The target is CbiX, a cobalamin biosynthesis protein from Nitrosomonadales; the sequence used may be a single domain of it. The site combines several helical segments with neighbouring loops and presents both hydrophobic and charged side chains.

Target sequence: MASAIILFAHGARDPEWARPFHGILARLQQILPDTPVMVAYLECVQPTLADAVTQLAEEGTTSITLIPMFLARGGHLKEDLPKRLDLIRQQHPELNFNISPAIGEVDAILQNLADWVYQEHQRNKKPA

The starting design is a 63-residue minibinder with two helices: SSEIEDELERIMMSAYREMYRRLDEEAEESGEESEEAKLRRDIVLILFQAFLWEVYQELVEQQ

The predicted pose of the binder on its target:
């Protein structure tokens, strides 16, 4: 089974928007050097989710882990992503998709945020 | 796609760039930039982006 990972983000016209996703992608490439990892976007920036899936399928991928880089509270993700996946599945009926929770729903991510807040608080402490 | 949506996106991009600039300044001032600290910064930026899109969607729906 040839697997790949897609980090799925909203996208924006400003290229600086993509920099933290490239940071995550670089770390994944070190851990999983034989697994293709791509960032795909909902809007504004290429590749789209559909284009990324097509590219991976052409490269021999049969299973995709999709990571929604969202808070998961927006109603648009709950409506938009299923509709997009339905269309993609019709075009690639032999692909298997494993969709993770959105990053805002993941305890390990929230713990990392809390650690960052703790560190910022410690940096701002001043001696009496 | 409307003029209002374009203006909201510009405001979000400005907020994102300010957060990014501030995190870079704090990292350089501390002189501490372990791989763990870099990862935490990237996570904060990703969550901030996700928050900004939630705000954007809310504001667009109120129009």

All structures and binding effects described here are model predictions, and experiments might show something different. Each round makes substitutions in the current lead, the best binder so far, and is compared with it. Residues belong to the binder unless identified as the target's.

## Round 1: Ile43Val and Glu54Ser

In the second helix, Ile43 rests on target Asn112, while Glu54 contacts target Leu71 and Arg73 and hydrogen-bonds to the backbone of target Gly74. Think of this pair as a predicted downgrade to binding. No reliable pose emerges, and the starting design stays. Both side chains become shorter and may fall short of their partners.

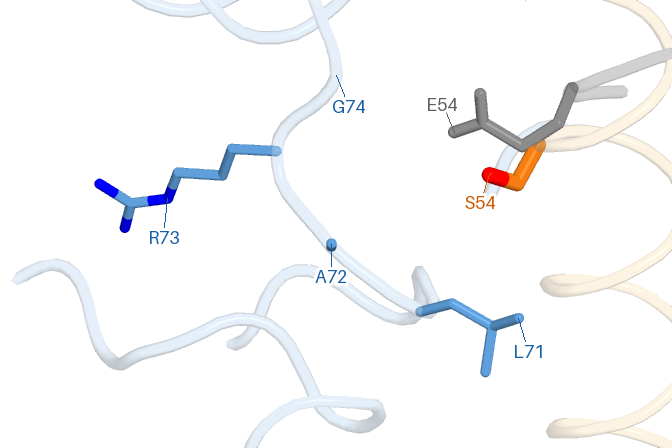
Glu54Ser is shown with the old side chain in gray, the new in orange, and target Leu71, Ala72, Arg73 and Gly74 in blue. Each close-up shows one of several predicted models, with close polar atoms joined by dashes; the text follows the consensus of the predictions, so the two can differ.

## Round 2: Ala50Ser and Glu54Leu

Ala50 sits against target Phe70 and Leu71, on the loop that Glu54 also engages. The predicted call on this pair is worse. The binder cannot be placed with confidence, and neither substitution is kept. Both rounds so far remove Glu54, suggesting that its polar contact with the loop is useful.

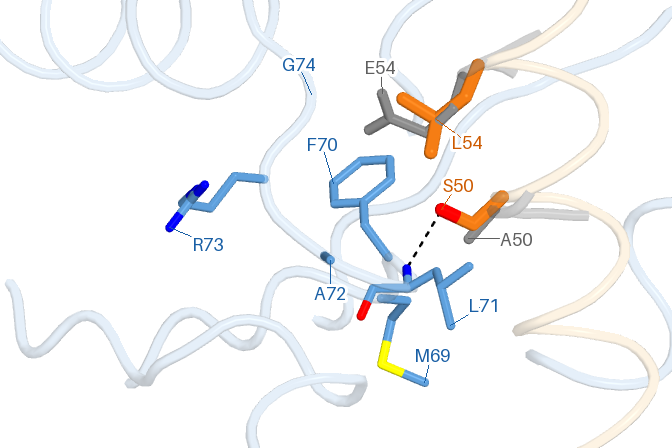
Ala50Ser and Glu54Leu are shown beside target residues Met69 to Gly74.

## Round 3: Ala50Ser and Phe51Tyr

Ala50, against target Phe70 and Leu71, now changes alongside Phe51, which only grazes target Leu71. If these substitutions were made, binding would be expected to improve, and this design becomes the current lead.

Ser50 keeps the packing and adds a hydrogen bond to the backbone of target Leu71, while Tyr51 stays marginal. Met12 gains contact with target Trp17 and Leu47 with target Leu71, whereas Glu26 loses target Arg123 and Val44 loses target Trp116. A small hydroxyl group satisfying the loop backbone plausibly explains the gain, although its effect is not isolated.

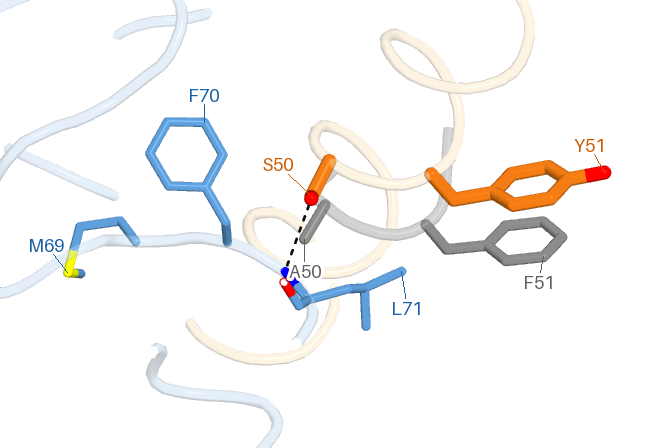
Ala50Ser and Phe51Tyr are shown with target Met69, Phe70 and Leu71.

## Round 4: Glu9Phe, Met13Ile and Tyr16Leu

In the first helix, Glu9 forms a salt bridge with target Arg13, and Met13 touches target Asp14 and Trp17. Tyr16 lies against target Glu16 and Trp17, hydrogen-bonding to the former's backbone. Think of this set as a large downgrade to predicted binding. It yields no dependable pose and is dropped. The hydrophobic replacements can make neither polar contact, which may contribute.

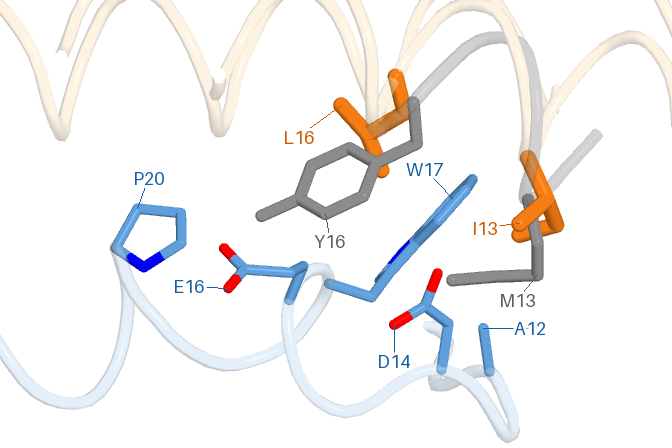
Met13Ile and Tyr16Leu are shown with target Asp14, Glu16 and Trp17.

## Round 5: Glu9Leu and Leu47Met

Glu9 pairs with target Arg13, and Leu47 nestles against target Leu71 and Ile103. The computed verdict is worse, so the current lead stands. The pose is uncertain, but the cost could lie in the missing charge or in flexible methionine fitting the hydrophobic patch less well.

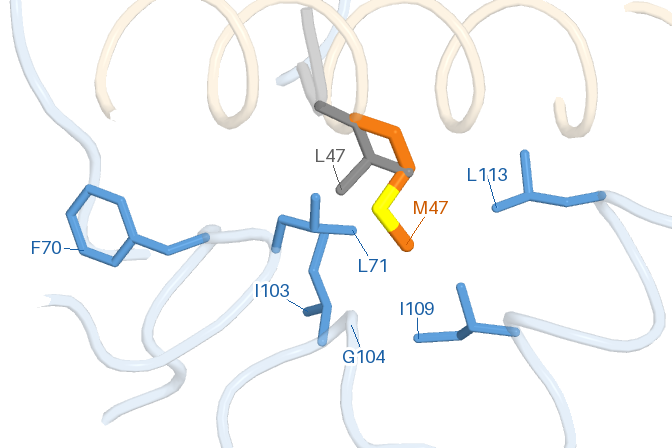
Leu47Met is shown with target Leu71, Ile103, Ile109 and Leu113.

## Round 6: Glu9Thr, Arg40Gln and Trp53Tyr

Glu9 pairs with target Arg13, and Arg40 lies on target Trp116. Trp53 contacts target His10 and Trp17, with a hydrogen bond to the histidine. With these substitutions, binding would probably be compromised, according to the prediction, and the set is rejected.

Thr9 has no stable contact, Gln40 touches target Asn112 and Trp116, and Met13 picks up target Ala12. Tyr53 retains only packing on target His10, so its smaller ring may cover this surface poorly.

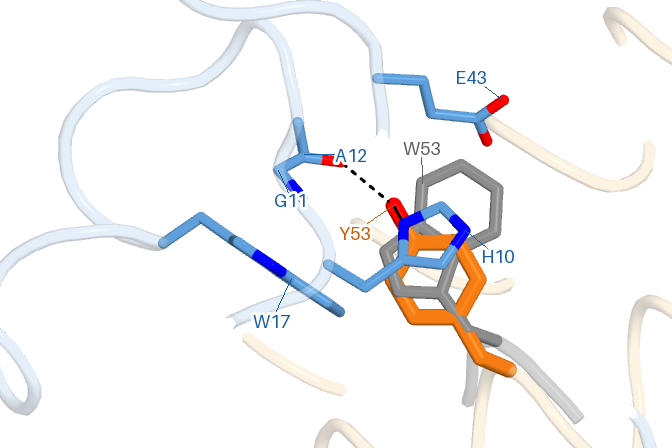
Trp53Tyr is shown with target His10, Ala12 and Trp17.

## Round 7: Tyr16Lys and Asp42Leu

Tyr16 engages target Glu16 and Trp17, while Asp42 sits against target Pro20. Think of the pair as a major predicted downgrade. No trustworthy pose results, and both substitutions are discarded. Losing aromatic packing could be responsible, as could removing an acid near target Arg27.

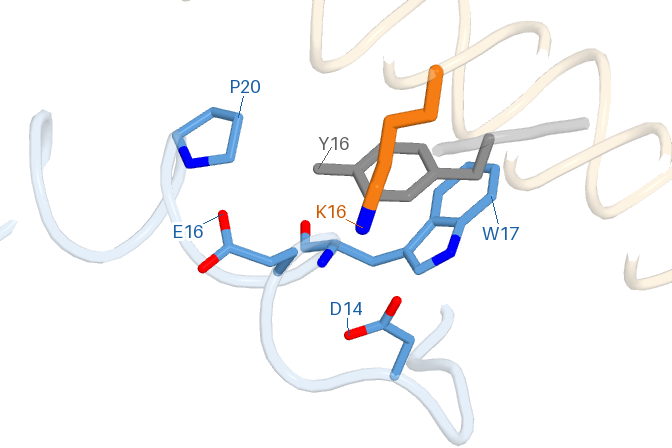
Tyr16Lys is shown with target Glu16, Trp17 and Pro20.

## Round 8: Tyr20Trp, Arg40Asn and Gln49Val

Tyr20 hydrogen-bonds to target Arg19, and Arg40 touches target Trp116. Gln49 packs against target Trp17 and Phe21 and hydrogen-bonds to the tryptophan's backbone. The predicted call is far worse, and the current lead stays. The pose is unresolved; valine's inability to make that hydrogen bond is one possible cause among several.

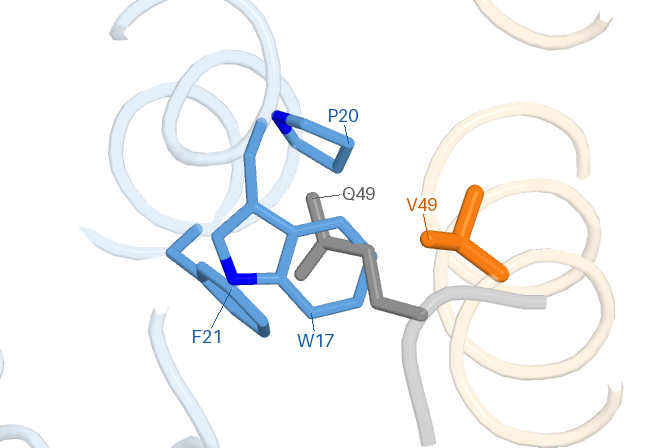
Gln49Val is shown with target Trp17, Pro20 and Phe21.

## Round 9: Glu35Asp

Glu35, early in the second helix, only brushes target Arg27. If it were shortened to aspartate, predicted binding would be essentially untouched, and the substitution is not adopted. Asp35 keeps the same charge and faint contact, which probably accounts for the result.

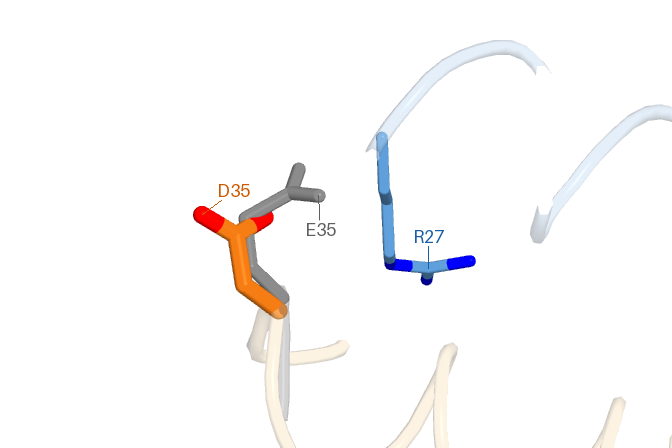
Glu35Asp is shown with target Arg27.

## Round 10: Glu35Trp and Gln57Ser

Glu35 skims target Arg27, while Gln57, far along the same helix, touches target His76. Think of these as neutral for modelled binding; neither is carried forward. Trp35 remains peripheral and Ser57 still reaches the histidine, although Met12 loses target Trp17. Both positions appear tolerant of changes in size.

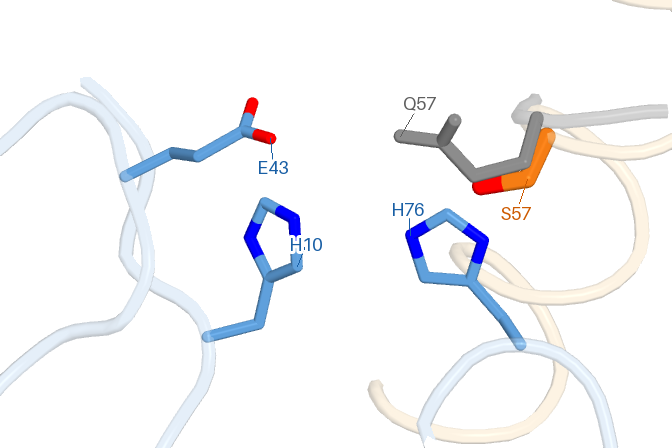
Gln57Ser is shown with target His10, Glu43 and His76.

## Round 11: Glu36Lys and Gln49Lys

Glu36 scarcely reaches target Asn112, whereas Gln49 packs against target Trp17 and Phe21 and makes its backbone hydrogen bond. The computed call is far worse. No confident placement is found, and the pair is dropped. A positive charge in the aromatic surroundings of position 49 is a likely cost, though the charge reversal at 36 may also matter.

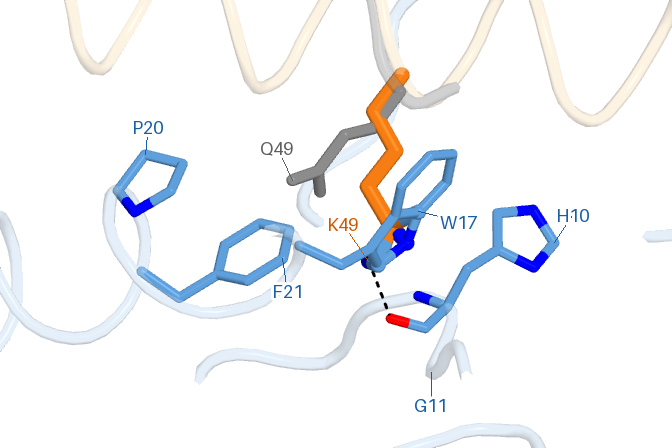
Gln49Lys is shown with target Trp17, Pro20 and Phe21.

## Round 12: Tyr16Ile, Ser50Met and Gln57Ser

Tyr16 contacts target Glu16 and Trp17, Ser50 fits against target Phe70 and Leu71, and Gln57 touches target His76. If all three were replaced in this way, binding would be expected to suffer badly, so the current lead remains.

There is no reliable pose to inspect. Because Gln57Ser is tolerated in round 10, suspicion falls on crowding by Met50 and on the loss of the Tyr16 ring.

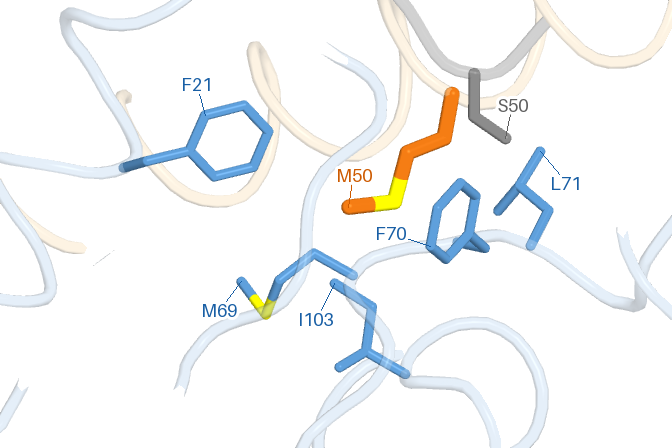
Ser50Met is shown with target Met69, Phe70, Leu71 and Ile103.

## Round 13: Arg17Tyr and Val44Ile

Arg17 forms a salt bridge with target Asp14, and Val44 makes only glancing contact with target Leu113. Think of the pair as a predicted upgrade, which gives a new current lead.

Tyr17 hydrogen-bonds to target Asp14 and packs against it and target Glu16, while Ile44 reaches target Trp116. Tyr16 releases target Glu16, and Ile46 trades target Ile103 for target Ile24. Added packing at either substituted position could explain the gain.

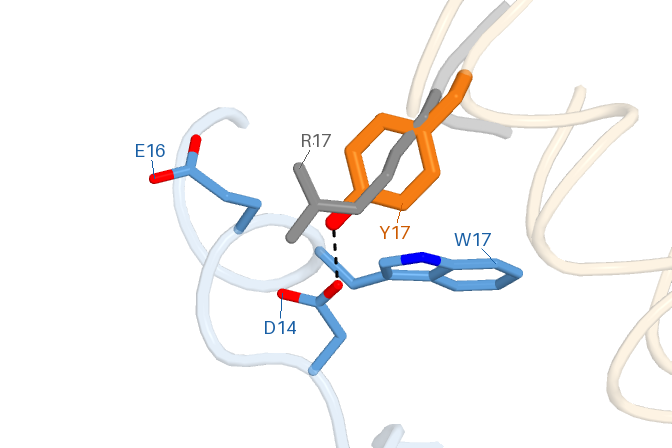
Arg17Tyr is shown with target Asp14, Glu16 and Trp17.

## Round 14: Met13Glu

Met13 rests on target Trp17. The predicted call on Met13Glu is better, and it joins the current lead. Glu13 hardly touches the tryptophan, so the contacts do not explain the improvement.

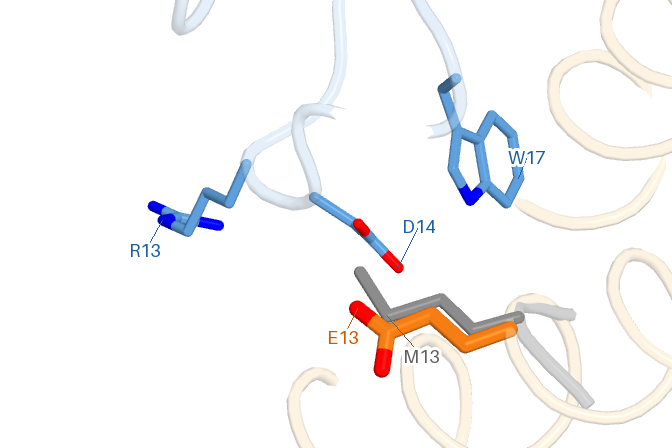
Met13Glu is shown with target Arg13, Asp14 and Trp17.

## Round 15: Ser50Ala and Trp53Tyr

Ser50 hydrogen-bonds to the backbone of target Leu71, and Trp53 covers target His10, Ala12 and Trp17. With these substitutions, modelled binding would be severely compromised, and neither is kept.

Ala50 preserves the packing but loses the hydrogen bond. Tyr53 gives up target Ala12 and bonds to the backbone of target Gly11, while Tyr20 and Ile44 gain packing elsewhere. The new contacts apparently cannot make up for removing the serine hydroxyl and the larger ring together.

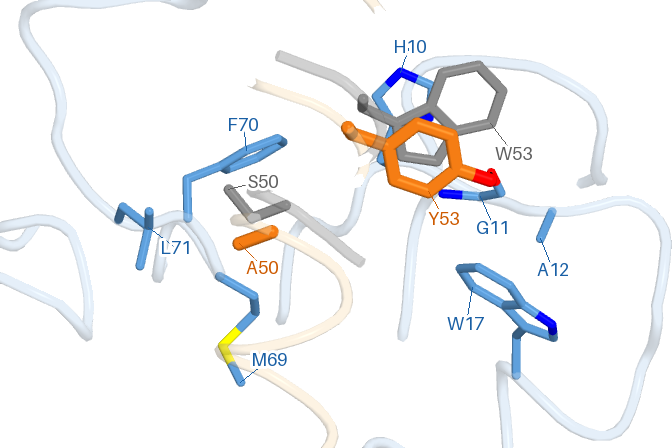
Trp53Tyr and Ser50Ala are shown with target His10, Gly11, Trp17, Phe70 and Leu71.

## Round 16: Glu9Thr, Glu26Arg and Arg40Gln

Glu9 pairs with target Arg13, and Arg40 lies on target Trp116, which Glu26 only grazes. Think of this set as an upgrade to predicted binding; all three enter the current lead.

Arg26 forms a salt bridge with target Glu120, despite lying near the like charge of target Arg123. Gln40 touches target Asn112 and Trp116, Ile44 renews its contact with that tryptophan, and Thr9 has no lasting partner. Round 6 shares Glu9Thr and Arg40Gln, which suggests that Arg26 helps here and Tyr53 hurts there, although the backgrounds differ.

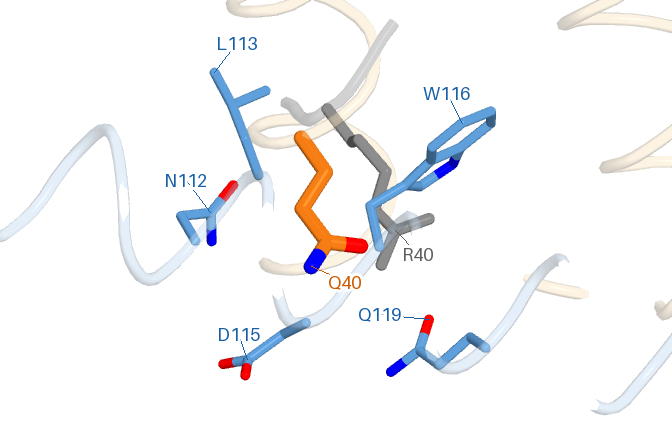
Arg40Gln is shown with target Asn112, Asp115 and Trp116.

## Round 17: Tyr16Met, Arg26Gln and Gln49Glu

Tyr16 contacts target Trp17, Arg26 pairs with target Glu120, and Gln49 engages target Trp17 and Phe21. The computed verdict is far worse, and the current lead holds.

Met16 still touches the tryptophan, and Gln26 replaces the salt bridge with a hydrogen bond. Tyr20 shifts from target Arg19 to target Glu16, and Asp24 pairs with that arginine. Glu49 loses both target Phe21 and the backbone hydrogen bond, perhaps because a carboxylate cannot donate one as an amide does. This plausibly contributes to the decline.

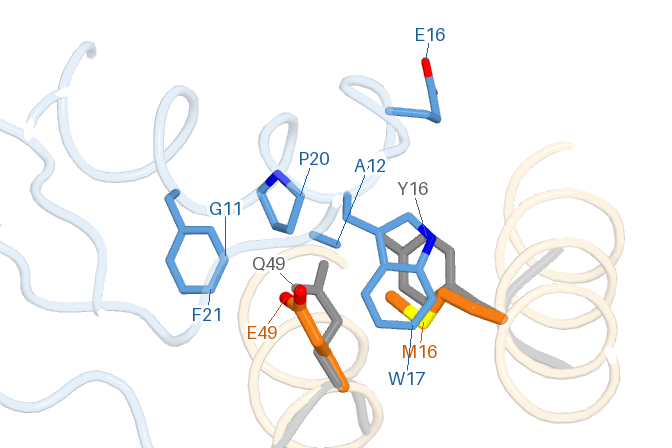
Gln49Glu and Tyr16Met are shown with target Glu16, Trp17 and Phe21.

## Round 18: Ser30Gln and Ile46Met

Ser30 lightly touches target Arg123, while Ile46 sits among target Pro20, Phe21, Ile24 and Met69. If these substitutions were made, binding would be expected to weaken sharply. The pair gives no convincing pose and is rejected. The hydrophobic pocket may need compact, branched isoleucine, although an effect of Gln30 cannot be excluded.

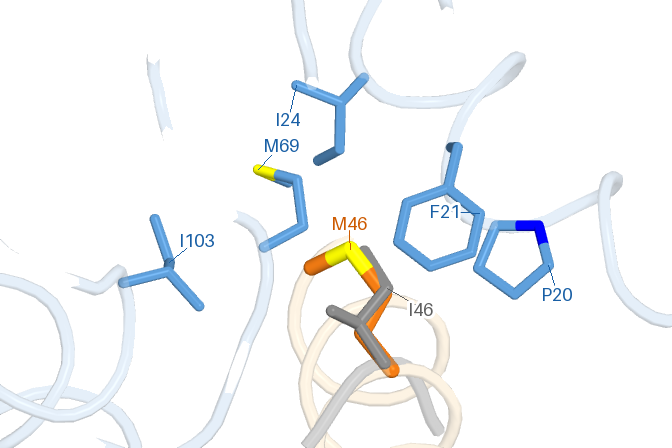
Ile46Met is shown with target Pro20, Phe21, Ile24 and Met69.

## Round 19: Ser2Ala, Glu32Asp and Gln62Ser

Ser2 and Gln62, near the chain ends, have no persistent target contacts, while Glu32 in the connecting loop pairs with target Arg123. Think of this set as neutral for predicted binding; it is not retained. None of the new residues holds a contact, suggesting that the loop's salt bridge contributes little.

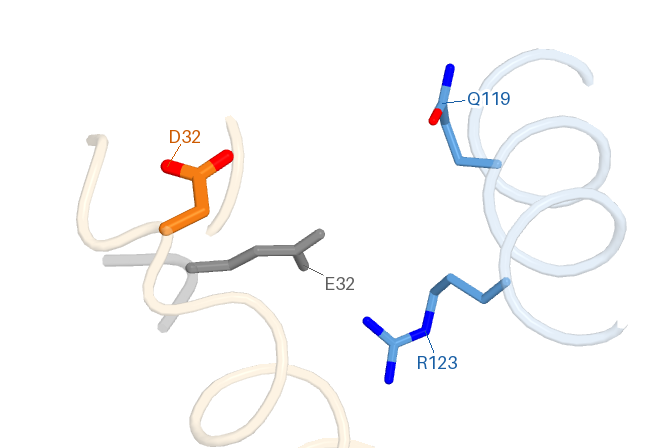
Glu32Asp is shown with target Gln119 and Arg123.

## The resulting design

The best design is the one from round 16, with far better predicted binding than the start and a confidently modelled interface. It carries Glu9Thr, Met13Glu, Arg17Tyr, Glu26Arg, Arg40Gln, Val44Ile, Ala50Ser and Phe51Tyr.

Final sequence: SSEIEDELTRIMESAYYEMYRRLDERAEESGEESEEAKLQRDIILILFQSYLWEVYQELVEQQ

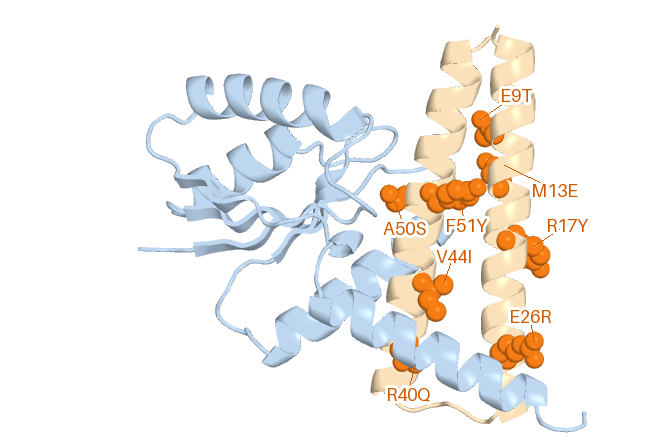
The final complex is shown with the target in pale blue, the binder in pale orange, and side chains that differ from the start as orange spheres.

## What the target wants from a binder

The predictions favor an interface carried mainly by the second helix. Branched hydrophobic residues suit position 46, in the pocket around target Phe21, and position 47, against target Leu71 and Ile103. Beside them, a neutral amide at 49 and a small hydroxyl at 50 hydrogen-bond to the target backbone. Tryptophan at 53 and tyrosine at 16 pack against target Trp17, while glutamate at 54 supplies a polar loop contact, finally with target His76.

Toward the edges, the predictions favor Gln40 and Ile44 against target Trp116 and a positive charge at 26 facing target Glu120. They also favor Glu13, the only gain traced to a single substitution, while positions 2, 32, 35, 57 and 62 tolerate the changes tried.

The evidence on what to avoid comes from combined substitutions, so each attribution is tentative. The predictions disfavor charge or valine at 49, methionine at 46, 47 or 50, a smaller ring at 53, serine or leucine at 54, and a non-aromatic side chain at 16.